# Mutating a nanobody against a RidA family protein from Alphaproteobacteria

Target: MPDDERVKALFTEWGFSDAVVTGDTVYLSGVVAALRPGETDLKLAYTRAMDRLGIILGRAGVTWDDVVEMTTYHTDIPGQMPTFKEVKHLYVKAPFPAWTAIGITRLVPDNGITEIKLVAKLPKKKDGSGTP

Starting nanobody, numbered sequentially rather than by an antibody scheme: QVQLQESGGGLVEAGGSLRLSCLGSGLIGSLDGMGWFRQAPGKEREFVASIELLDGSTNYADSVKGRFTISRDNAKNTVYLQMSSLKPEDTAVYYCAGFPFIENTVWGQGTQVTVSS

Here is the predicted structure of the unmutated complex.
């Protein structure tokens, strides 16, 4: 079976999409950064999650520069935020999106550390507003 | 559900090579990555290698770098571990792992690798 059909079965079972485009706005489902068995380096979990978000953004026709809002849900803000900020700066550049960060009890996978939710805007077509 | 089935284990002389396979079935589209772990008698299960299914990037434990290669077959739901320059210290049960982006890690039942002098 093609990989696309297998991914569709997953979305049907859980009842969600990677991203939804409505009008000029792209709503991404949250992506969980999770440590794998034996991992202690939070950078690995964050880098995987940010890379996955980049792929989803690209499929929707946007980039990190088009992100207008970021919400992050952390299981341990004091222990996680310094590393999250370091990794985030590799992907998110000025001008920065609106950002909300909050603490939570847990995420769906047991070793989830942060869930990252994005909203982006499709680029406007270039118009002649600056020419005539 | 994702199910994982390892194969390719066996007895091999030191310095030899062996290729392990891991076939995934079920909801394999739920996986962000796959990897190999191993457990020698009396020891804890340890990381060997992993591959990211989205971009193909790989990671290796220091003890196997330059000797083991993880790869995948894009047409099949199969991940391989090519093991070369095998040492007696590589003797272990090798477990395939799948890393779902929604759920907890999924494990295969393991395949024995024995490296003799």
């Amino acid at each position: 079976m093609p990989d696309d059909e297998r991914v569709k079965a997953l979305f049907t079972e859980w009842g969600f999409s990677d991203a939804v485009v409505t009008g000029d706005t792209v709503y991404l489902s949250g992506v969980v950064a999770a440590l794998r068995p034996g991992e202690t380096d939070l950078k690995l979990a964050y880098t995987r999650a940010m890379d996955r978000l980049g792929i989803i953004l690209g499929r929707a026709g946007v980039t990190w520069d088009d992100v207008v809002e970021m919400t992050t849900y952390h299981t341990d803000i004091p222990g996680q935020m310094p590393t999250f900020k370091e990794v985030k700066h590799l992907y998110v550049k000025a001008p920065f999106p609106a950002w909300t960060a909050i603490g939570i009890t847990r995420l769906v996978p047991d070793n989830g550390i942060t869930e990252i939710k994005l909203v982006a805007k499709l680029p406007k077509k270039k118009d002649g507003s600056g020419t005539p | 559900q994702v199910q994982l089935q390892e194969s390719g284990g066996g007895l091999v002389e030191a310095g030899g090579s062996l290729r392990l396979s891991c076939l995934g079935s079920g909801l394999i589209g739920s996986l962000d990555g796959m990897g190999w772990f191993r457990q020698a008698p009396g020891k804890e299960r340890e990381f060997v290698a992993s591959i990211e299914l989205l971009d193909g990037s790989t990671n290796y434990a220091d003890s196997v770098k330059g000797r083991f290669t993880i790869s995948r077959d894009n047409a099949k739901n199969t991940v391989y571990l090519q093991m070369s320059s095998l040492k007696p210290e590589d003797t272990a049960v090798y477990y395939c792992a799948g890393f779902p982006f929604i759920e907890n890690t999924v494990w295969g039942q393991g395949t024995q690798v024995t490296v003799s002098s």

Every structure, and every gain, loss or neutral effect described here, was computed rather than measured.

## Trial 1: F101Y/N104D

F101Y/N104D made no apparent difference to predicted affinity, so the starting design remained the parent sequence. In the binder's CDR3, Y101 lay against target L10 and R52, as phenylalanine had. D104 kept the hydrogen bond to the backbone of target D110, but lost the one to its side chain and brought two negative charges together.

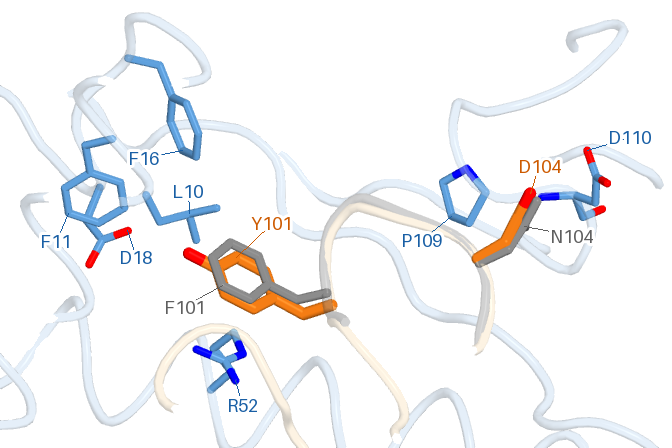
F101Y/N104D near target L10, R52 and D110, with old side chains gray, new ones orange and target residues blue. Dashes in these pictures mark polar contacts in a single prediction; some don't hold up in repeat predictions, and the text doesn't count them.

## Trial 2: S30R/E52R

Predicted affinity fell with S30R/E52R. In CDR1, position 30 went from grazing target L10 to a salt bridge with E13. In CDR2, position 52 exchanged its salt bridge to target R36 for one to D51, while binder D32 switched from target R52 to R36. Adding an arginine to this arginine-rich neighborhood may have outweighed the new pairings.

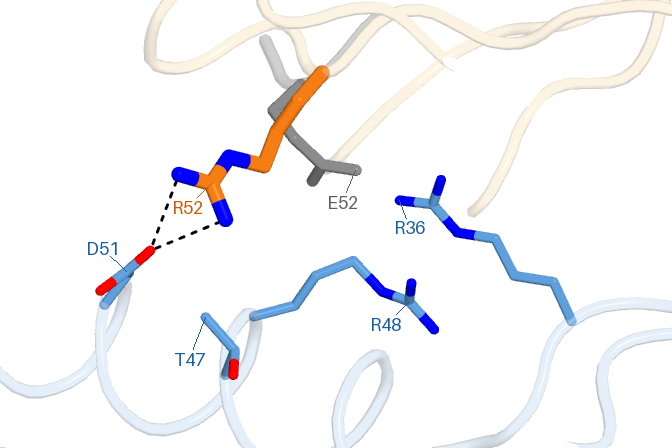
E52R with target R36, R48 and D51.

## Trial 3: F99L

The modelled interface with F99L was likely weaker than that of the parent sequence. F99, in CDR3, rested on both R36 and P37 of a target loop, whereas leucine reached only R36. Aromatic rings stack well on proline, which may explain the loss.

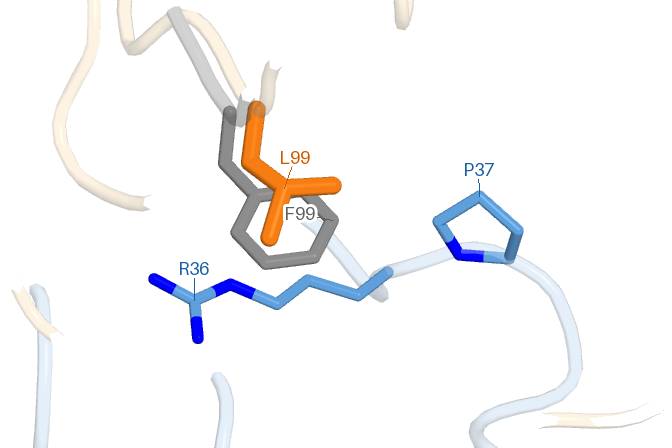
F99L with target R36 and P37.

## Trial 4: G33V/F99M

The complex bearing G33V/F99M was predicted to be far looser, and no reliable binding arrangement emerged. G33 in CDR1 had just brushed target R36, and F99 had covered R36 and P37. Crowding by valine and removal of the ring were both plausible causes.

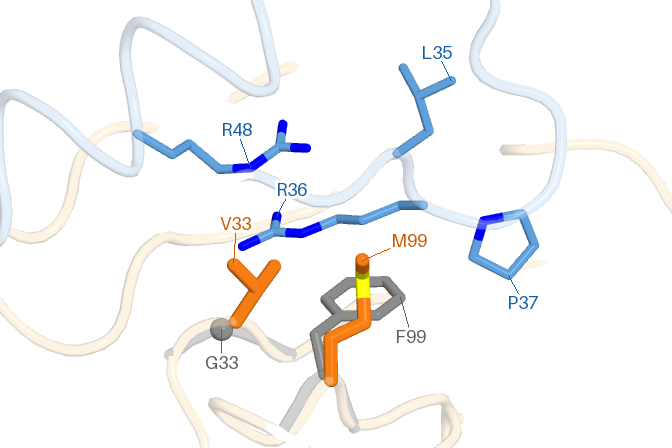
G33V/F99M laid onto the parent sequence's pose, with target L35, R36, P37 and R48.

## Trial 5: I28N/E52T

I28N/E52T had no clear consequence for predicted binding. Position 28 in CDR1 gave up a faint contact with target R6. T52 replaced the salt bridge to target R36 with a hydrogen bond and leaned on R48.

Binder D32 left target R52 for R36 and R48, and binder L54 met D51, while F101 and I102 lost target L10. These gains and losses may have cancelled.

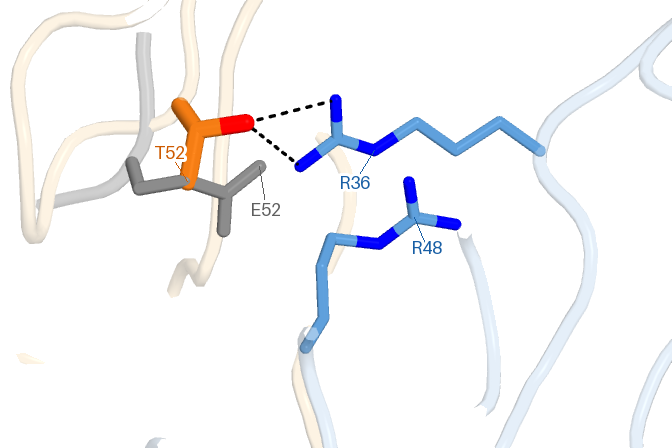
E52T with target R36 and R48.

## Trial 6: D32N/I102R

D32N/I102R looked neutral for predicted affinity. N32 in CDR1 lost the salt bridge to target R52 and only skimmed R36. In CDR3, R102 lost target L10 but still lay against W14 and F16, perhaps because arginine's long stem can stand in for a hydrophobic side chain.

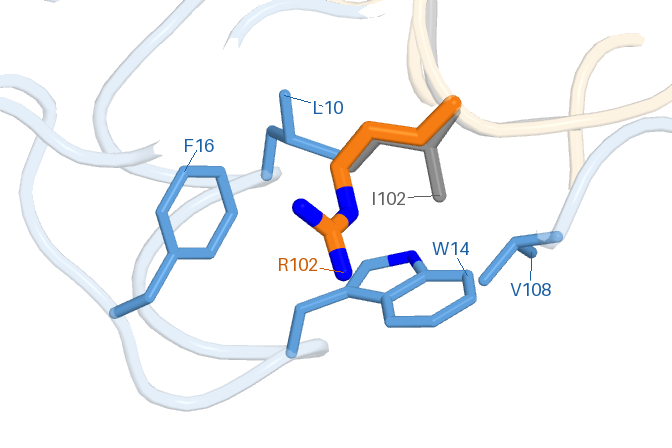
I102R with target L10, W14, F16 and V108.

## Trial 7: N104F

Predicted affinity dropped sharply with N104F, and the binder could not be placed with confidence. N104 had nestled against target D110, hydrogen bonding to both its backbone and its side chain. A phenyl ring can make neither bond and probably fit this polar site poorly.

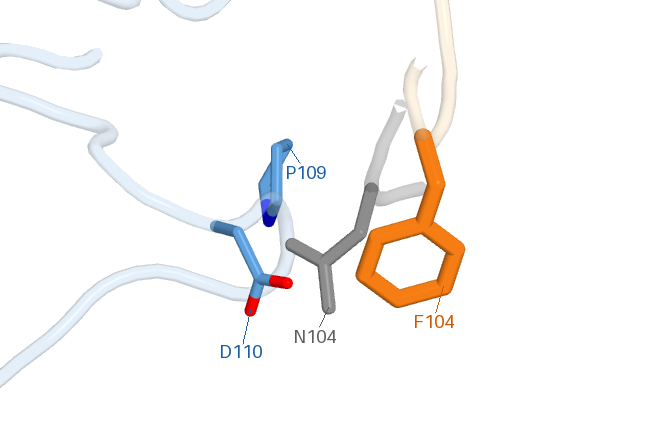
N104F with target P109 and D110.

## Trial 8: G29F/N104K

G29F/N104K gave a modelled interface likely worse than that of the parent sequence. In CDR1, F29 pressed on target R6, where glycine had only grazed R6 and V7. K104 lost both hydrogen bonds to target D110 and hardly reached it. Opposite charge apparently could not replace a short side chain's fit, although F29 may have shared the blame.

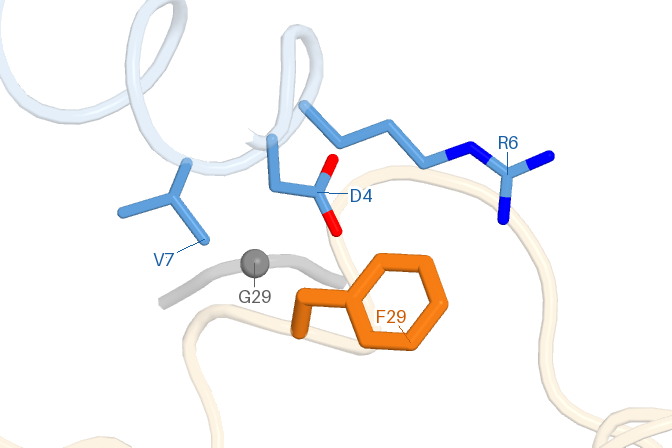
G29F with target D4, R6 and V7.

## Trial 9: F99E

The complex with F99E was predicted to be looser. Glutamate touched target R36 without forming a salt bridge and, like leucine, lost P37. Binder D32 gained a bridge to R36, but this apparently did not make up for the missing ring.

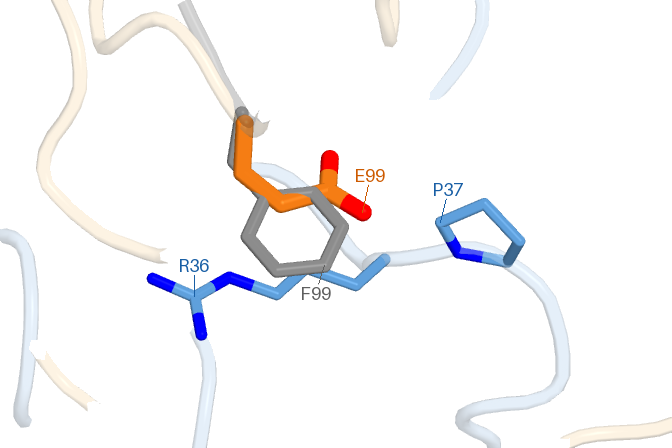
F99E with target R36 and P37.

## Trial 10: F101R

F101R brought a gain in predicted binding and was carried forward in the parent sequence. Arginine preserved the packing on target L10 and R52 and added a salt bridge to D18, which neither phenylalanine nor tyrosine could make. That bridge probably outweighed the nearby positive charge of target R52. Next door, binder I102 traded target L10 for V108.

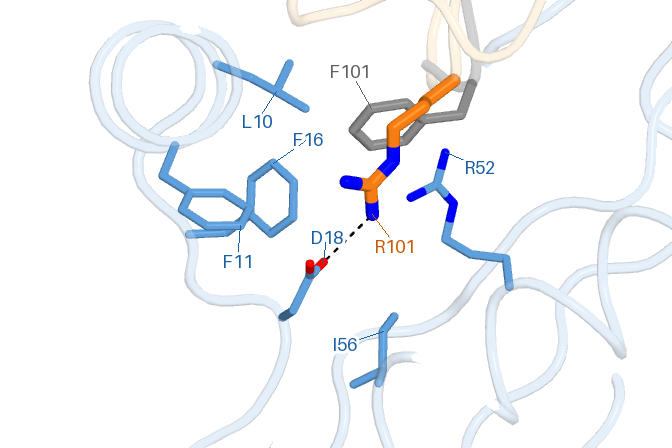
F101R with target L10, F16, D18 and R52.

## Trial 11: G33A

G33A registered as a loss in predicted affinity. Like glycine, alanine scarcely touched target R36. Binder I102 regained target L10, but E52 lost its packing on target R48, and L54 its packing on target R52. Even a methyl group here may have displaced CDR2, consistent with the earlier valine variant.

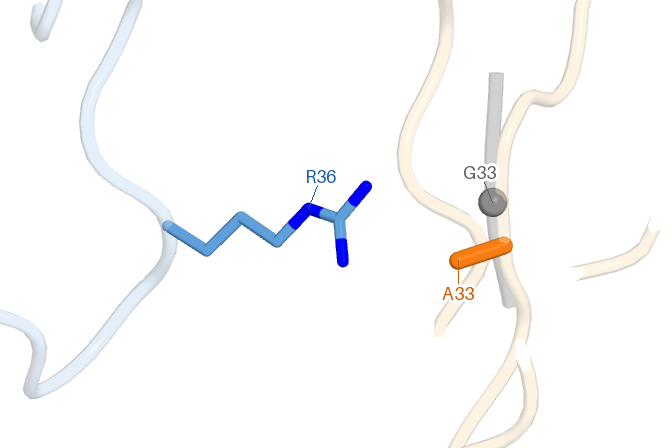
G33A with target R36.

## Trial 12: F99L

On the parent sequence carrying R101, F99L greatly diminished predicted affinity. Leucine again kept target R36 and lost P37. This time binder L54 also came away from target R52, while I102 regained L10. The extra CDR2 loss may explain the steeper penalty.

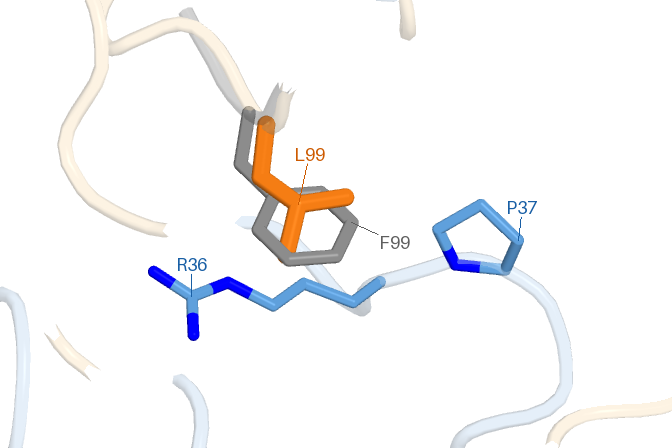
F99L with target R36 and P37.

## Trial 13: D32S/S50E

The modelled interface with D32S/S50E was likely better than that of the parent sequence, and both mutations were kept. S32 gave up the salt bridge to target R52, retaining only light contact with it and R36. In CDR2, position 50 went from grazing target R36 to forming a salt bridge with it, despite the like charge of nearby E39. Relocating the acid plausibly helped, but neither mutation was tested alone.

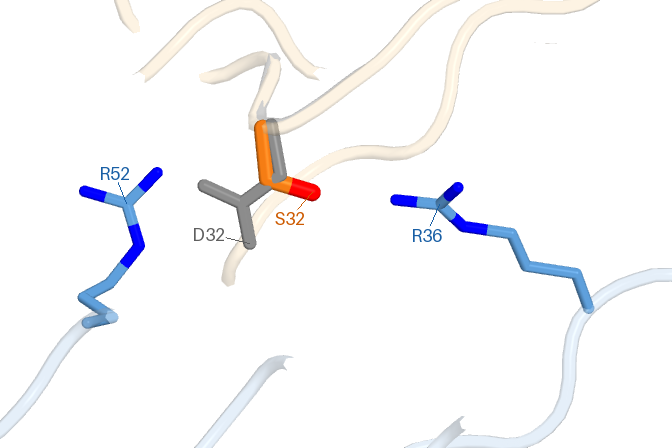
D32S with target R36 and R52.

## Trial 14: L27Y/I28Q

The complex bearing L27Y/I28Q was expected to be looser. In CDR1, L27 had lain along the target helix at A9, L10 and E13, whereas tyrosine shifted to E5, R6 and A9. Q28 lost isoleucine's packing on target R6. Binder I102 picked up target L10, but binder E103 approached the like-charged E13. A poorer fit along the helix was a likely cause.

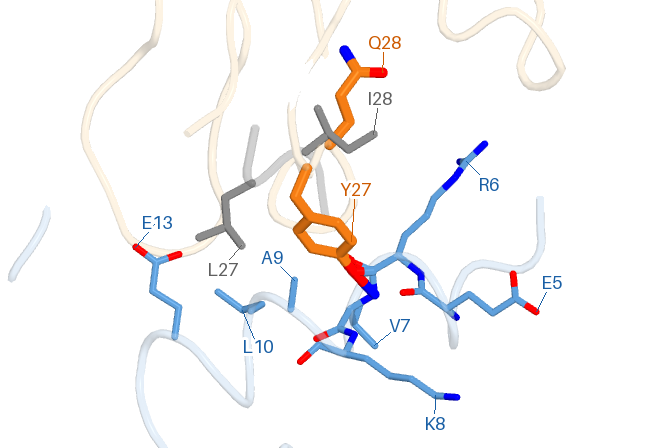
L27Y/I28Q with target E5, R6, A9, L10 and E13.

## Trial 15: I28Q/G29V

I28Q/G29V resulted in weaker predicted binding. Q28 left target R6 and only skimmed A9, L10 and E13, all of which binder L27 lost. V29 lacked even glycine's light contacts with target R6, V7 and L10. Again binder I102 gained target L10 and E103 neared E13. CDR1 seemed to have slipped, though either mutation could have been responsible.

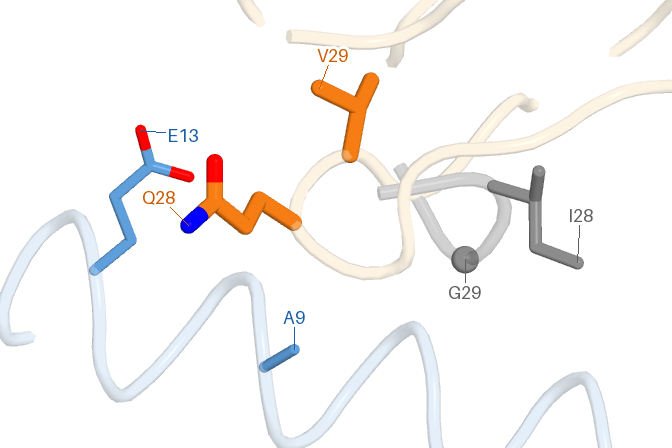
I28Q/G29V with target A9 and E13, the old binder laid onto the new pose.

## Trial 16: S30E

S30E left predicted affinity about level, and the parent sequence stood. Glutamate packed on target L10, which serine had merely brushed, but its charge found no partner. The added contact apparently counted for little.

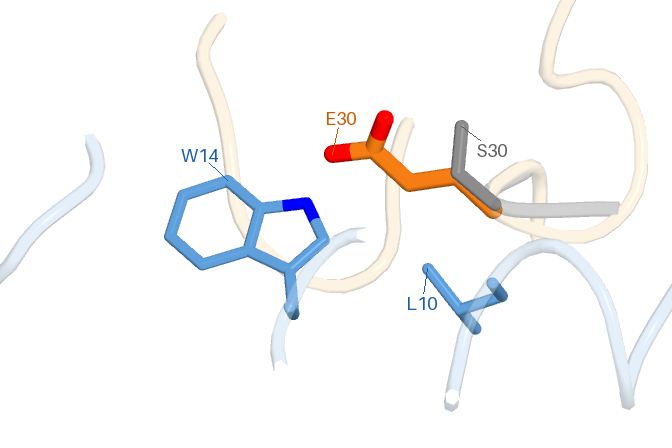
S30E with target L10 and W14.

## Trial 17: G29S/I102F

Predicted affinity was much reduced by G29S/I102F. S29 improved on glycine's light contacts, packing on target R6 and hydrogen bonding to the backbone of R6 and L10. F102 kept target W14 and F16 but lost V108. The contacts did not explain so large a drop, although a rigid ring at 102 or lost glycine flexibility at 29 could have contributed.

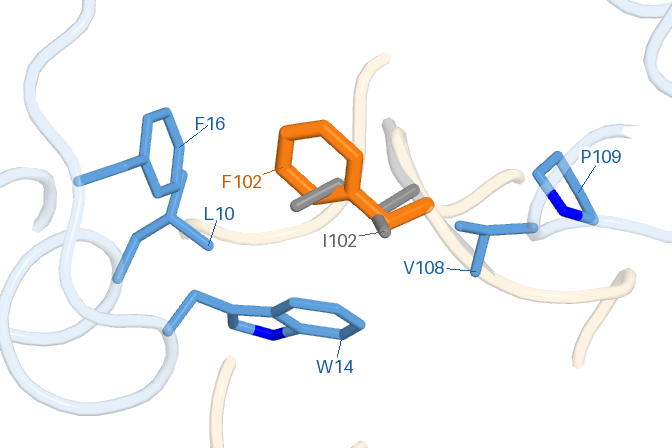
I102F with target L10, W14, F16 and V108.

## Trial 18: G56D

The modelled interface with G56D was likely on a par with that of the parent sequence, and the mutation was not kept. Neither residue at this CDR2 position made lasting contact with the target. Binder framework residue N74 gained hydrogen bonds to target D3 and R6, with no evident benefit.

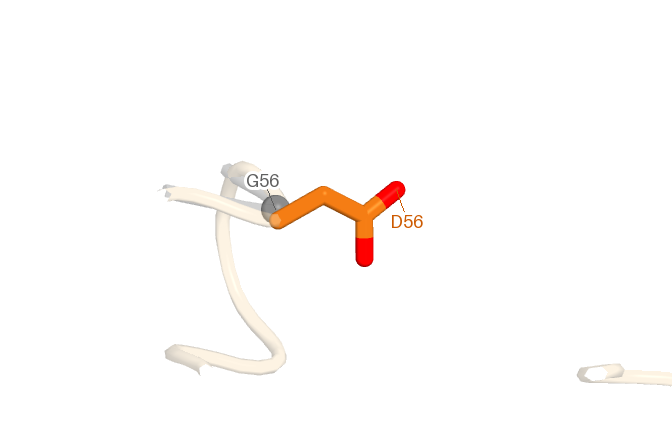
G56D, with no target residue close enough to be drawn.

## The final design

The best design carried D32S/S50E/F101R. It was predicted to bind far better than the start, with a confidently modelled interface.

Final sequence: QVQLQESGGGLVEAGGSLRLSCLGSGLIGSLSGMGWFRQAPGKEREFVAEIELLDGSTNYADSVKGRFTISRDNAKNTVYLQMSSLKPEDTAVYYCAGFPRIENTVWGQGTQVTVSS

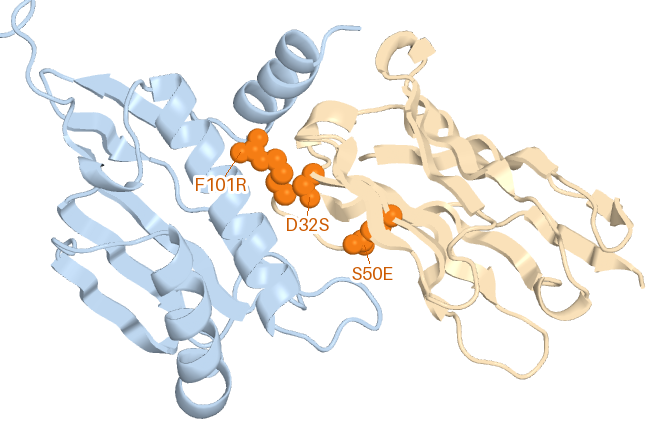
The whole final complex, with the target pale blue, the binder pale orange and side chains that differ from the start as orange spheres.

## What this target wants from a binder

In CDR3, the predictions favored an aromatic ring at 99 over target R36 and P37, with binder F37, T105 and W107 also surrounding that proline. They favored arginine at 101 to reach target D18, isoleucine at 102 against target W14, F16 and V108, and a short polar side chain at 104 to hydrogen bond with target D110.

In CDR2, they favored glutamates at 50 and 52 facing target R36, with serine at CDR1 position 32, while binder L54 covered target R52 and I55. In CDR1, they favored keeping hydrophobic L27 and I28 along the target helix from R6 to E13.

The predictions argued against removing the ring at 99, placing one at 104, or enlarging G33. With less certainty, because the mutations came in pairs, they also disfavored replacing G29, or introducing arginine at 52, phenylalanine at 102 or lysine at 104.